# Side-chain substitutions in a minibinder against sigma-E

The target was the bacterial ECF RNA polymerase sigma-E factor.

Target sequence: MAEQLTDQALVERVQQGDKKAFNLLVSRYQNKVAGLLTRYVSRNDIPDVVQESFIKAYRSIESFRGESAFYTWLYRIAVNTAKNYLTAQGRRPPNEDILAEDAENYDVGTHLRDVDTPENEMLSSELERIVFDTIHNLPEDLKTAITLRELEGLSYEDIAEIMDCPVGTVRSRIFRAREMIENKIQPLM

Starting minibinder sequence: YLEKFMADLLQSVHRKQVAQALDEMEANGQLTEENVQRWLGRSRAFAAKYKDWPEQYQAWMDVINAV

The two are predicted to dock like this:
């Protein structure tokens, strides 16, 4: 862990009443949380769900005891916030066309940078497009596991904690997700 | 993280394609240095698609160079 500006040091400052330290945590994680949430909510709702996630994290930070890394704890709050948001909107009818359209036409990366220039899209390899389209259409558990592992860089143990499942389940979900992605890539020649 | 993931996927797929091509040449009695180099020449030409993405380009070329 980085000794300068560590998450734990910032959390301790927030717990001691330094609210400006929380702004640094928001700045560090805001885009990562937004990317995580693209799997659950539409592009138009991401800012509100991100904000709600950080508000909940701020209100709960005094009960954070460091039993896990801060980002694991934060991501759990964000996923639960998004799931509750979906439940509040009903089971699928209002968002199904939007989510399906977003799923088919929208890469995970473009949700994070949805006003990216045409160069960014033209600089993306054909490979990147296929991979993001495939991830977007994966079954939810596979999509979440591969995204946290390969796009966010979390350990299998951290992913298991976030997804509330055994590490072996994380490993099998990642394996299956990679297999499905590789099958869509072949053949490129 | 994304660039590494893309390069790893590309490398994995390319290795499978090389292995399949070599196996097909062997099964047909056509596994010769000339035929392997011709196939690798097509693979090198295909690498041009990745010229603007250095990690993807290198991942593709590493497979070719290992043959």
């Amino acid at each position: 862990m980085a000794e300068q500006l560590t998450d734990q040091a910032l959390v301790e400052r927030v717990q001691q009443g330094d609210k400006k330290a929380f702004n640094l945590l928001v700045s560090r994680y805001q885009n990562k949380v937004a990317g995580l949430l693209t799997r659950y909510v539409s592009r138009n709702d991401i800012p509100d769900v991100v904000q709600e996630s950080f508000i909940k994290a701020y209100r709960s930070i005094e009960s954070f005891r460091g039993e896990s890394a801060f980002y694991t704890w934060l991501y759990r709050i964000a996923v639960n916030t998004a799931k509750n948001y979906l439940t509040a909107q009903g089971r699928r009818p209002p968002n199904e066309d939007i989510l399906a359209e977003d799923a088919e036409n929208y890469d995970v990366g473009t949700h994070l940078r949805d006003v990216d220039t045409p160069e960014n899209e033209m600089l993306s390899s054909e490979l990147e497009r296929i991979v993001f389209d495939t991830i977007h259409n994966l079954p939810e558990d596979l999509k979440t596991a591969i995204t946290l592992r390969e796009l966010e860089g979390l350990s299998y143990e951290d992913i298991a904690e976030i997804m509330d499942c055994p590490v072996g389940t994380v490993r099998s979900r990642i394996f299956r997700a990679r297999e499905m992605i590789e099958n869509k890539i072949q053949p490129l020649m | 993280y994304l660039e590494k993931f893309m390069a790893d996927l590309l490398q994995s797929v390319h290795r499978k394609q090389v292995a399949q091509a070599l196996d097909e040449m062997e099964a047909n009695g056509q596994l010769t240095e000339e035929n392997v180099q011709r196939w690798l020449g097509r693979s090198r030409a295909f690498a041009a698609k990745y010229k603007d993405w250095p990690e993807q380009y290198q991942a593709w070329m590493d497979v070719i160079n290992a043959v």

Every structure and every change in binding described here came from a computed prediction of the complex, not from measurement.

## Step 1: Position 43

Changing S to K at position 43, in the binder's second helix, was computed to be unfavorable. The serine had rested against target M189. With lysine there, the binder could not be placed reliably on the target, so no new contacts were available to explain the result. The starting design remained the running best.

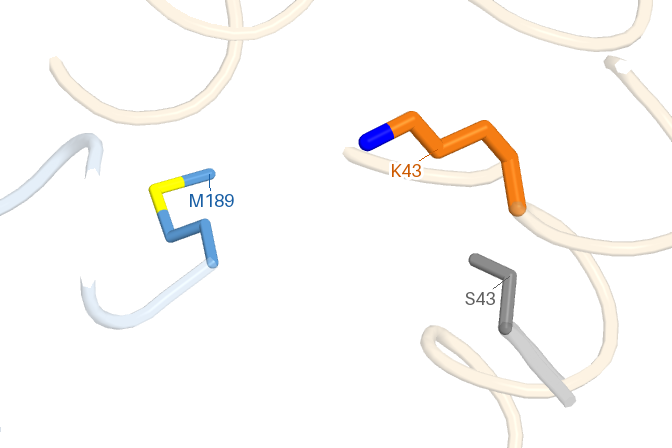
S to K at binder position 43 beside target M189, with the old side chain in gray, the new one in orange and the target in blue. In every panel, a dashed line is a polar contact in that particular model; the description keeps to bonds found in a majority of the models.

## Step 2: Positions 8, 13 and 16

Three substitutions in the binder's first helix, D to E at position 8, V to I at position 13 and K to E at position 16, were expected to reduce affinity sharply. Binder D8 had only grazed target R178, but V13 had nestled among target E182, I185 and Q186, and K16 had formed a salt bridge with E182.

The variant had no dependable bound structure. Reversing the charge at position 16 plausibly turned attraction into repulsion, although its effect could not be separated from the other two. None was kept.

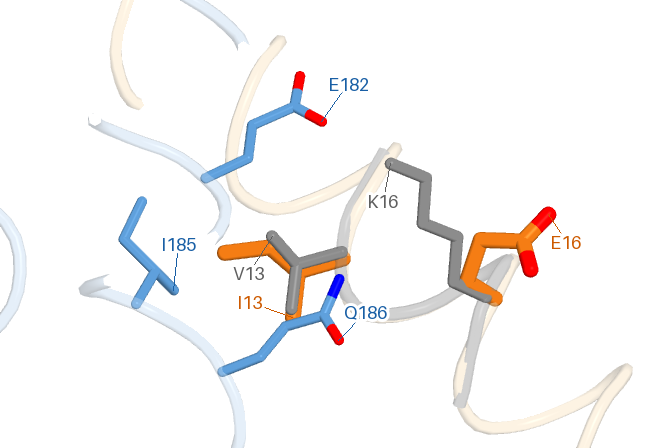
V to I at position 13 and K to E at position 16, overlaid on the earlier design's pose beside target E182, I185 and Q186.

## Step 3: Positions 1 and 53

Together, Y to S at position 1 and W to K at position 53, both in binder loops, were computed to be favorable. Binder Y1 had lain against target L151, E152 and G153, whereas S1 made a backbone-to-backbone hydrogen bond with target E150. Binder W53 had covered target L123, S124 and S125, whereas K53 formed a salt bridge with target E128.

Elsewhere, target M189 traded binder W39 and S43 for L10 and V13, binder L10 left target L127, and binder D8 came close to the similarly charged target E150. The gain could have come from either new polar contact or from this repacking. Both substitutions entered the running best.

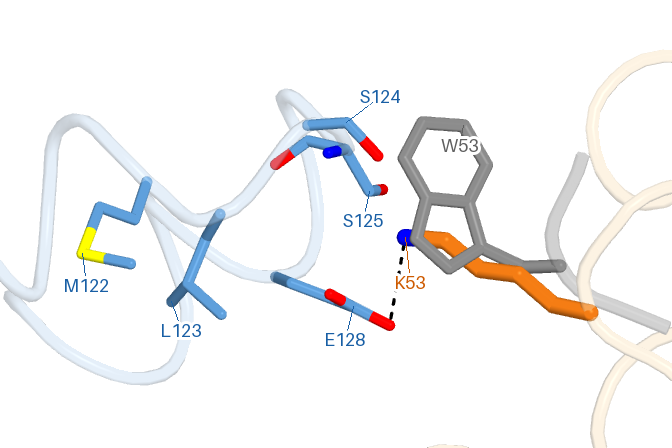
W to K at position 53, with target L123, S124, S125 and E128.

## Step 4: Positions 9 and 16

A large reduction in affinity was expected from L to V at position 9 combined with K to M at position 16. From the first helix, binder L9 had reached target V131, I181 and E182, while K16 had paired with the charge of E182.

No trustworthy complex emerged. Valine is shorter than leucine and less suited to helices, and methionine cannot form a salt bridge, so either could have been responsible. The running best stood.

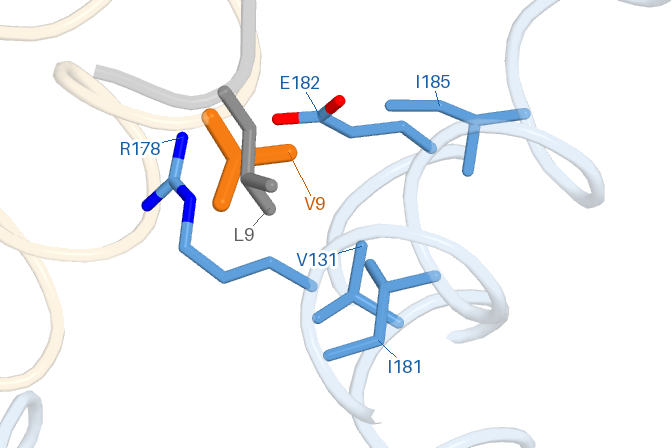
L to V at position 9, among target V131, R178, I181, E182 and I185.

## Step 5: Positions 1, 12 and 13

The combination of S to Q at position 1, S to A at position 12 and V to K at position 13 was computed to be strongly unfavorable. Binder S1 had bonded to the backbone of target E150. In the first helix, S12 had made a hydrogen bond to target E182, and V13 had fitted against target E182, I185, Q186 and M189.

The variant's placement was uncertain, leaving only chemical inference: alanine removed a hydrogen-bonding hydroxyl, and lysine brought a long, charged chain to a partly nonpolar site. All three were dropped.

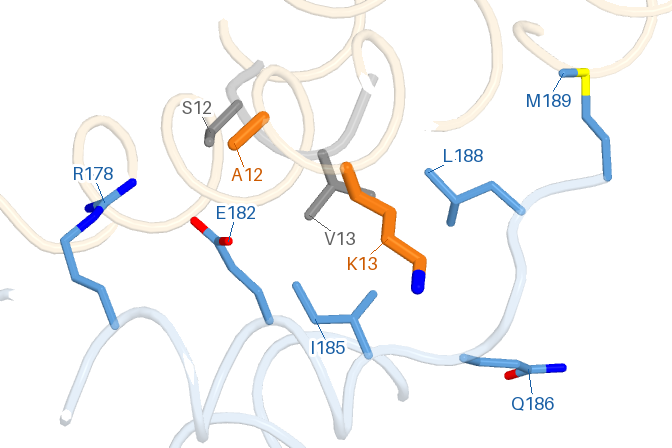
V to K at position 13 and S to A at position 12, near target E182, I185, Q186 and M189.

## Step 6: Positions 8, 14 and 43

Changing D to S at position 8, H to L at position 14 and S to K at position 43 was expected to enhance affinity. In the first helix, binder D8 had sat near the negative charge of target E150; S8 removed that pairing and hydrogen-bonded to target R178. Neither H14 nor S43 had held a steady contact, but L14 now brushed target M189 and K43 hydrogen-bonded to its backbone. Binder L2 lost contact with target L151.

Less repulsion and added hydrogen bonds were both plausible contributors. The same K43 had been unfavorable alone in step 1, so either its surroundings now suited it or its companions outweighed its cost. All three were carried forward.

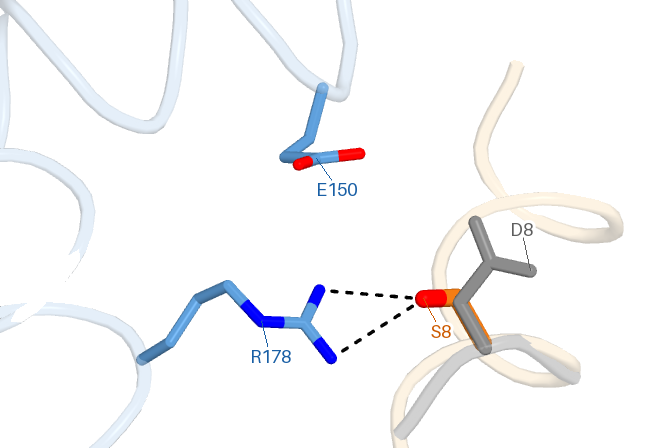
D to S at position 8, with target E150 and R178.

## Step 7: Positions 6, 9 and 13

The first-helix substitutions M to L at position 6, L to W at position 9 and V to R at position 13 were computed to be highly unfavorable. Binder M6 had leaned on target L127, E128 and V131, while L9 and V13 had continued this nonpolar stripe across target I181 and I185.

The prediction gave no reliable binding arrangement. Bulky tryptophan and charged arginine may have fitted the stripe poorly, though a cost from L6 could not be excluded. The running best was unchanged.

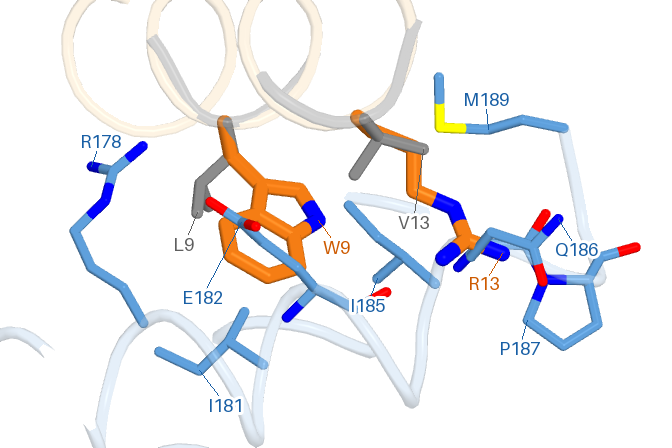
L to W at position 9 and V to R at position 13, superimposed on the earlier design's pose near target I181, E182, I185 and Q186.

## Step 8: Positions 2, 13 and 60

Affinity was expected to fall with L to W at position 2, V to K at position 13 and W to V at position 60. Early in the first helix, binder L2 had touched target F132; W2 added target E128, V131 and L151, with a hydrogen bond to E128. Binder K13 hydrogen-bonded to target Q186 but lacked valine's contact with I185. In the third helix, V60 lost the contact W60 had made with target M189.

Binder F5 gained target I135, but binder S1, L9 and K53 lost contacts with target E150, E182 and S124, respectively. The scattered losses may have outweighed the tryptophan's wider reach, and the variant was set aside.

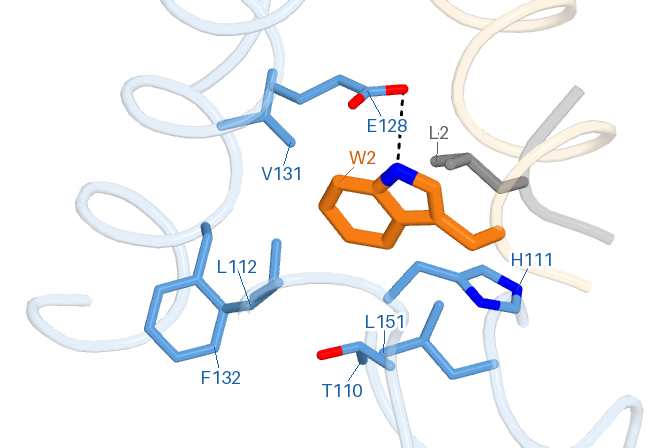
L to W at position 2, with target E128, V131, F132 and L151.

## Step 9: Position 60

On its own, W to L at position 60 was computed to be favorable. Binder W60 had pressed against target M189, whereas L60 only skimmed it, and a hydrogen bond from binder Q56 to target E128 disappeared. These contacts did not explain the gain; leucine may simply have sat better in the binder's third helix. L60 joined the running best.

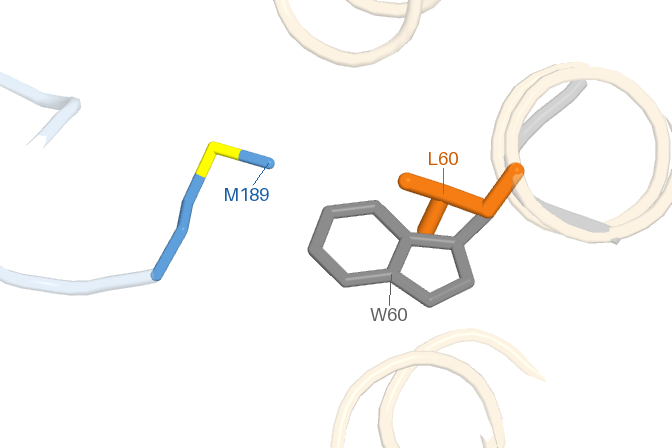
W to L at position 60 beside target M189, with the old binder overlaid on the new pose.

## Step 10: Position 9

The single substitution of L to A at position 9 was expected to reduce affinity greatly. Binder L9 had filled the space by target V131, I181 and E182, while A9 made only glancing contact with target R178, E182 and I185. Binder F5 picked up target V131 and R178, evidently without making up the loss.

Because nothing else was substituted, this step isolated the leucine's importance, probably as a nonpolar side chain sized to fit the site. L9 stayed.

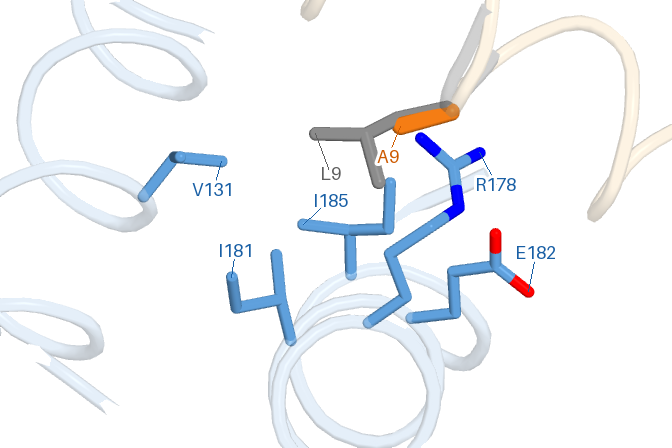
L to A at position 9, surrounded by target V131, R178, I181, E182 and I185.

## Step 11: Positions 8, 52 and 53

Taken together, S to P at position 8, D to E at position 52 and K to E at position 53 were computed to be unfavorable. Binder P8 lost the hydrogen bond to target R178, and E53 lost both the contact with target S124 and the salt bridge to E128. Loop position 52 had no steady partner before or after.

Binder S1 shifted its backbone bond from target E150 to L151, while F5 gained target V131 and L9 gained target I185. Proline may also have strained the first helix, but its share was not isolated. Nothing was retained.

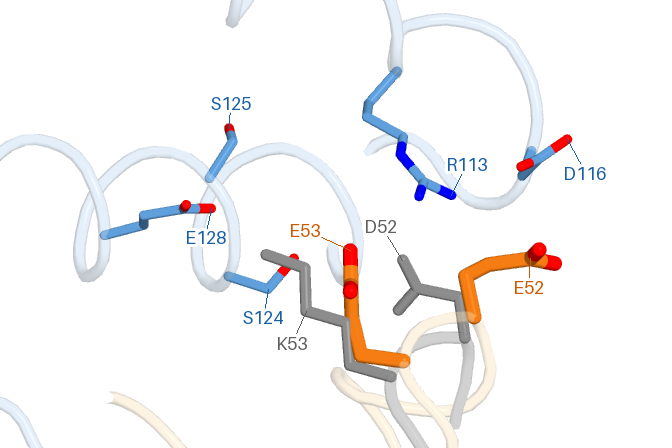
K to E at position 53 and D to E at position 52, with target R113, D116, S124 and E128.

## Step 12: Position 52

Changing D to K at position 52 was computed to be about neutral. Neither side chain held a steady contact with the target, which probably explained why this binder loop tolerated a full charge reversal. The running best kept D52.

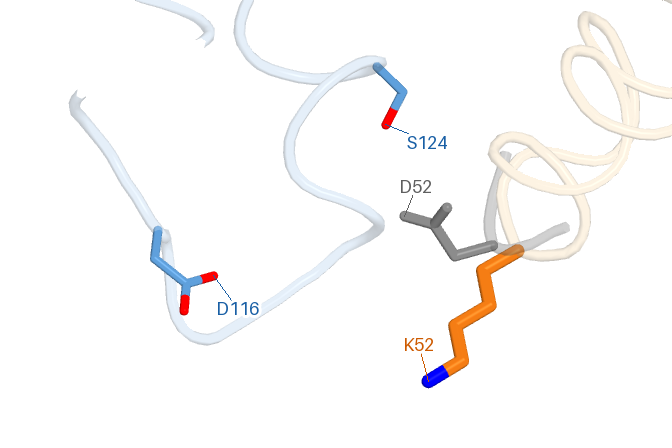
D to K at position 52, with target D116 and S124.

## Step 13: Positions 10, 17 and 53

Little change in affinity was expected from L to V at position 10, Q to N at position 17 and K to A at position 53. In the first helix, binder V10 preserved the contact with target M189, and N17 kept the hydrogen bond to the backbone of target Q186 while also bonding to its side chain. Binder A53 gave up target S124 and E128.

Binder S8 and L9 gained contacts with target R178, as did Y50 with target L127. Either the salt bridge mattered little or these gains offset its loss. The running best was not replaced.

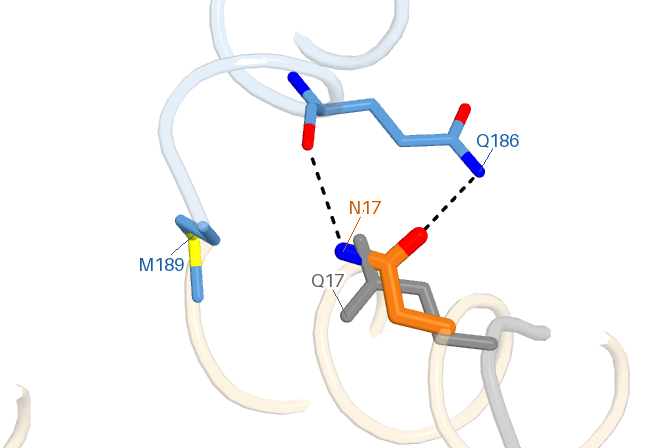
Q to N at position 17, beside target Q186 and M189.

## Step 14: Position 39

The substitution of W to Y at position 39 left expected affinity essentially unchanged. This residue in the binder's second helix had lost its contact with target M189 in step 3, and neither aromatic ring now engaged the target steadily. W39 remained.

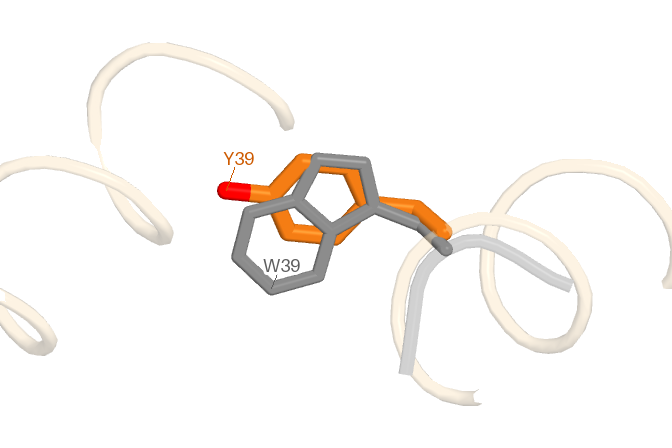
W to Y at position 39, with no target residue near enough to be drawn.

## Step 15: Positions 5, 52 and 60

A variant with F to I at position 5, D to R at position 52 and L to I at position 60 was expected to have reduced affinity. Binder F5, in the first helix, had spanned target I146, E150 and I181; I5 no longer reached I181. Position 52 stayed unengaged, and I60 lost leucine's faint touch on target M189.

The smaller side chain at position 5 was a plausible cause, although isoleucine's branching near the backbone could also have disturbed either helix. The variant was not adopted.

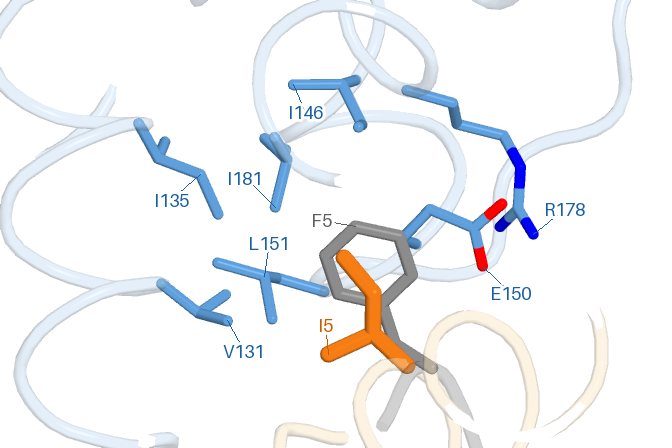
F to I at position 5, among target I135, I146, E150 and I181.

## Step 16: Positions 2, 52 and 53

The set of L to F at position 2, D to N at position 52 and K to E at position 53 was computed to be roughly neutral. Binder L2 had by now lain against target E128 and L151, and F2 added target V131 and F132. Binder N52 found no steady partner. Binder E53 hydrogen-bonded to target S124 but placed a like charge beside target E128, and S1 lost its backbone bond to target E150.

Broader packing at position 2 may have balanced the poorer charge pairing. The running best stayed as it was.

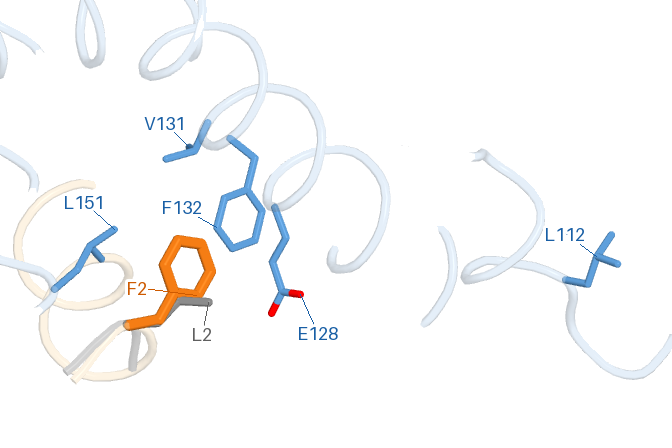
L to F at position 2, with target E128, V131, F132 and L151.

## Step 17: Positions 10, 46 and 53

Changing L to H at position 10, F to Q at position 46 and K to M at position 53 was computed to be very unfavorable. Binder H10 still met target M189. In the second helix, F46 had covered target L127 and M189, whereas Q46 scarcely reached M189. Binder M53 lost target S124 and the salt bridge, only brushing E128, and binder K49 left target L123.

Since the salt bridge had been lost without net cost in steps 13 and 16, the more polar residues at positions 10 and 46 were the likelier cause. None of the three was kept.

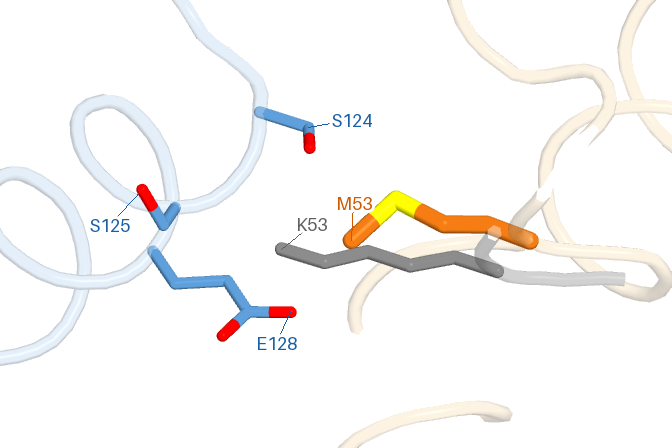
K to M at position 53, with target S124, S125 and E128.

## The overall best and what the predictions favored

The overall best was the design from step 9, which was expected to have much higher affinity than the start and had a confidently predicted interface. It carried Y to S at position 1, D to S at position 8, H to L at position 14, S to K at position 43, W to K at position 53 and W to L at position 60.

Final sequence: SLEKFMASLLQSVLRKQVAQALDEMEANGQLTEENVQRWLGRKRAFAAKYKDKPEQYQALMDVINAV

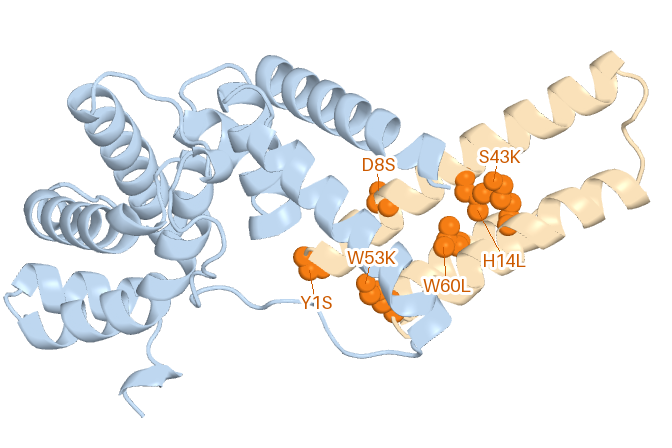
The whole final complex, with the target in pale blue, the binder in pale orange and the side chains that differ from the start as orange spheres.

The predictions favored a nonpolar face on the binder's first helix, with F5, M6, L9 and V13 lying across target V131, I146, I181 and I185. Leucine at position 9 had the clearest support, since alanine alone was strongly unfavorable and valine and tryptophan appeared only in strongly unfavorable combinations. Grouped substitutions also pointed toward phenylalanine at positions 5 and 46, valine at position 13, and a nonpolar residue at position 10 beside target M189.

Around that core, the favored designs matched the target's polar groups: binder S12 and K16 with target E182, neutral S8 with target R178, and Q17 and K43 with the target backbone. Binder positions 39 and 52 tolerated the single substitutions tried, positions 2 and 53 could change in some combinations, and position 60 favored leucine over tryptophan.

The predictions argued against resizing L9 and, less directly, against an acidic residue at position 8 or 16, proline at position 8, a long basic side chain at position 13, or a polar replacement for F46.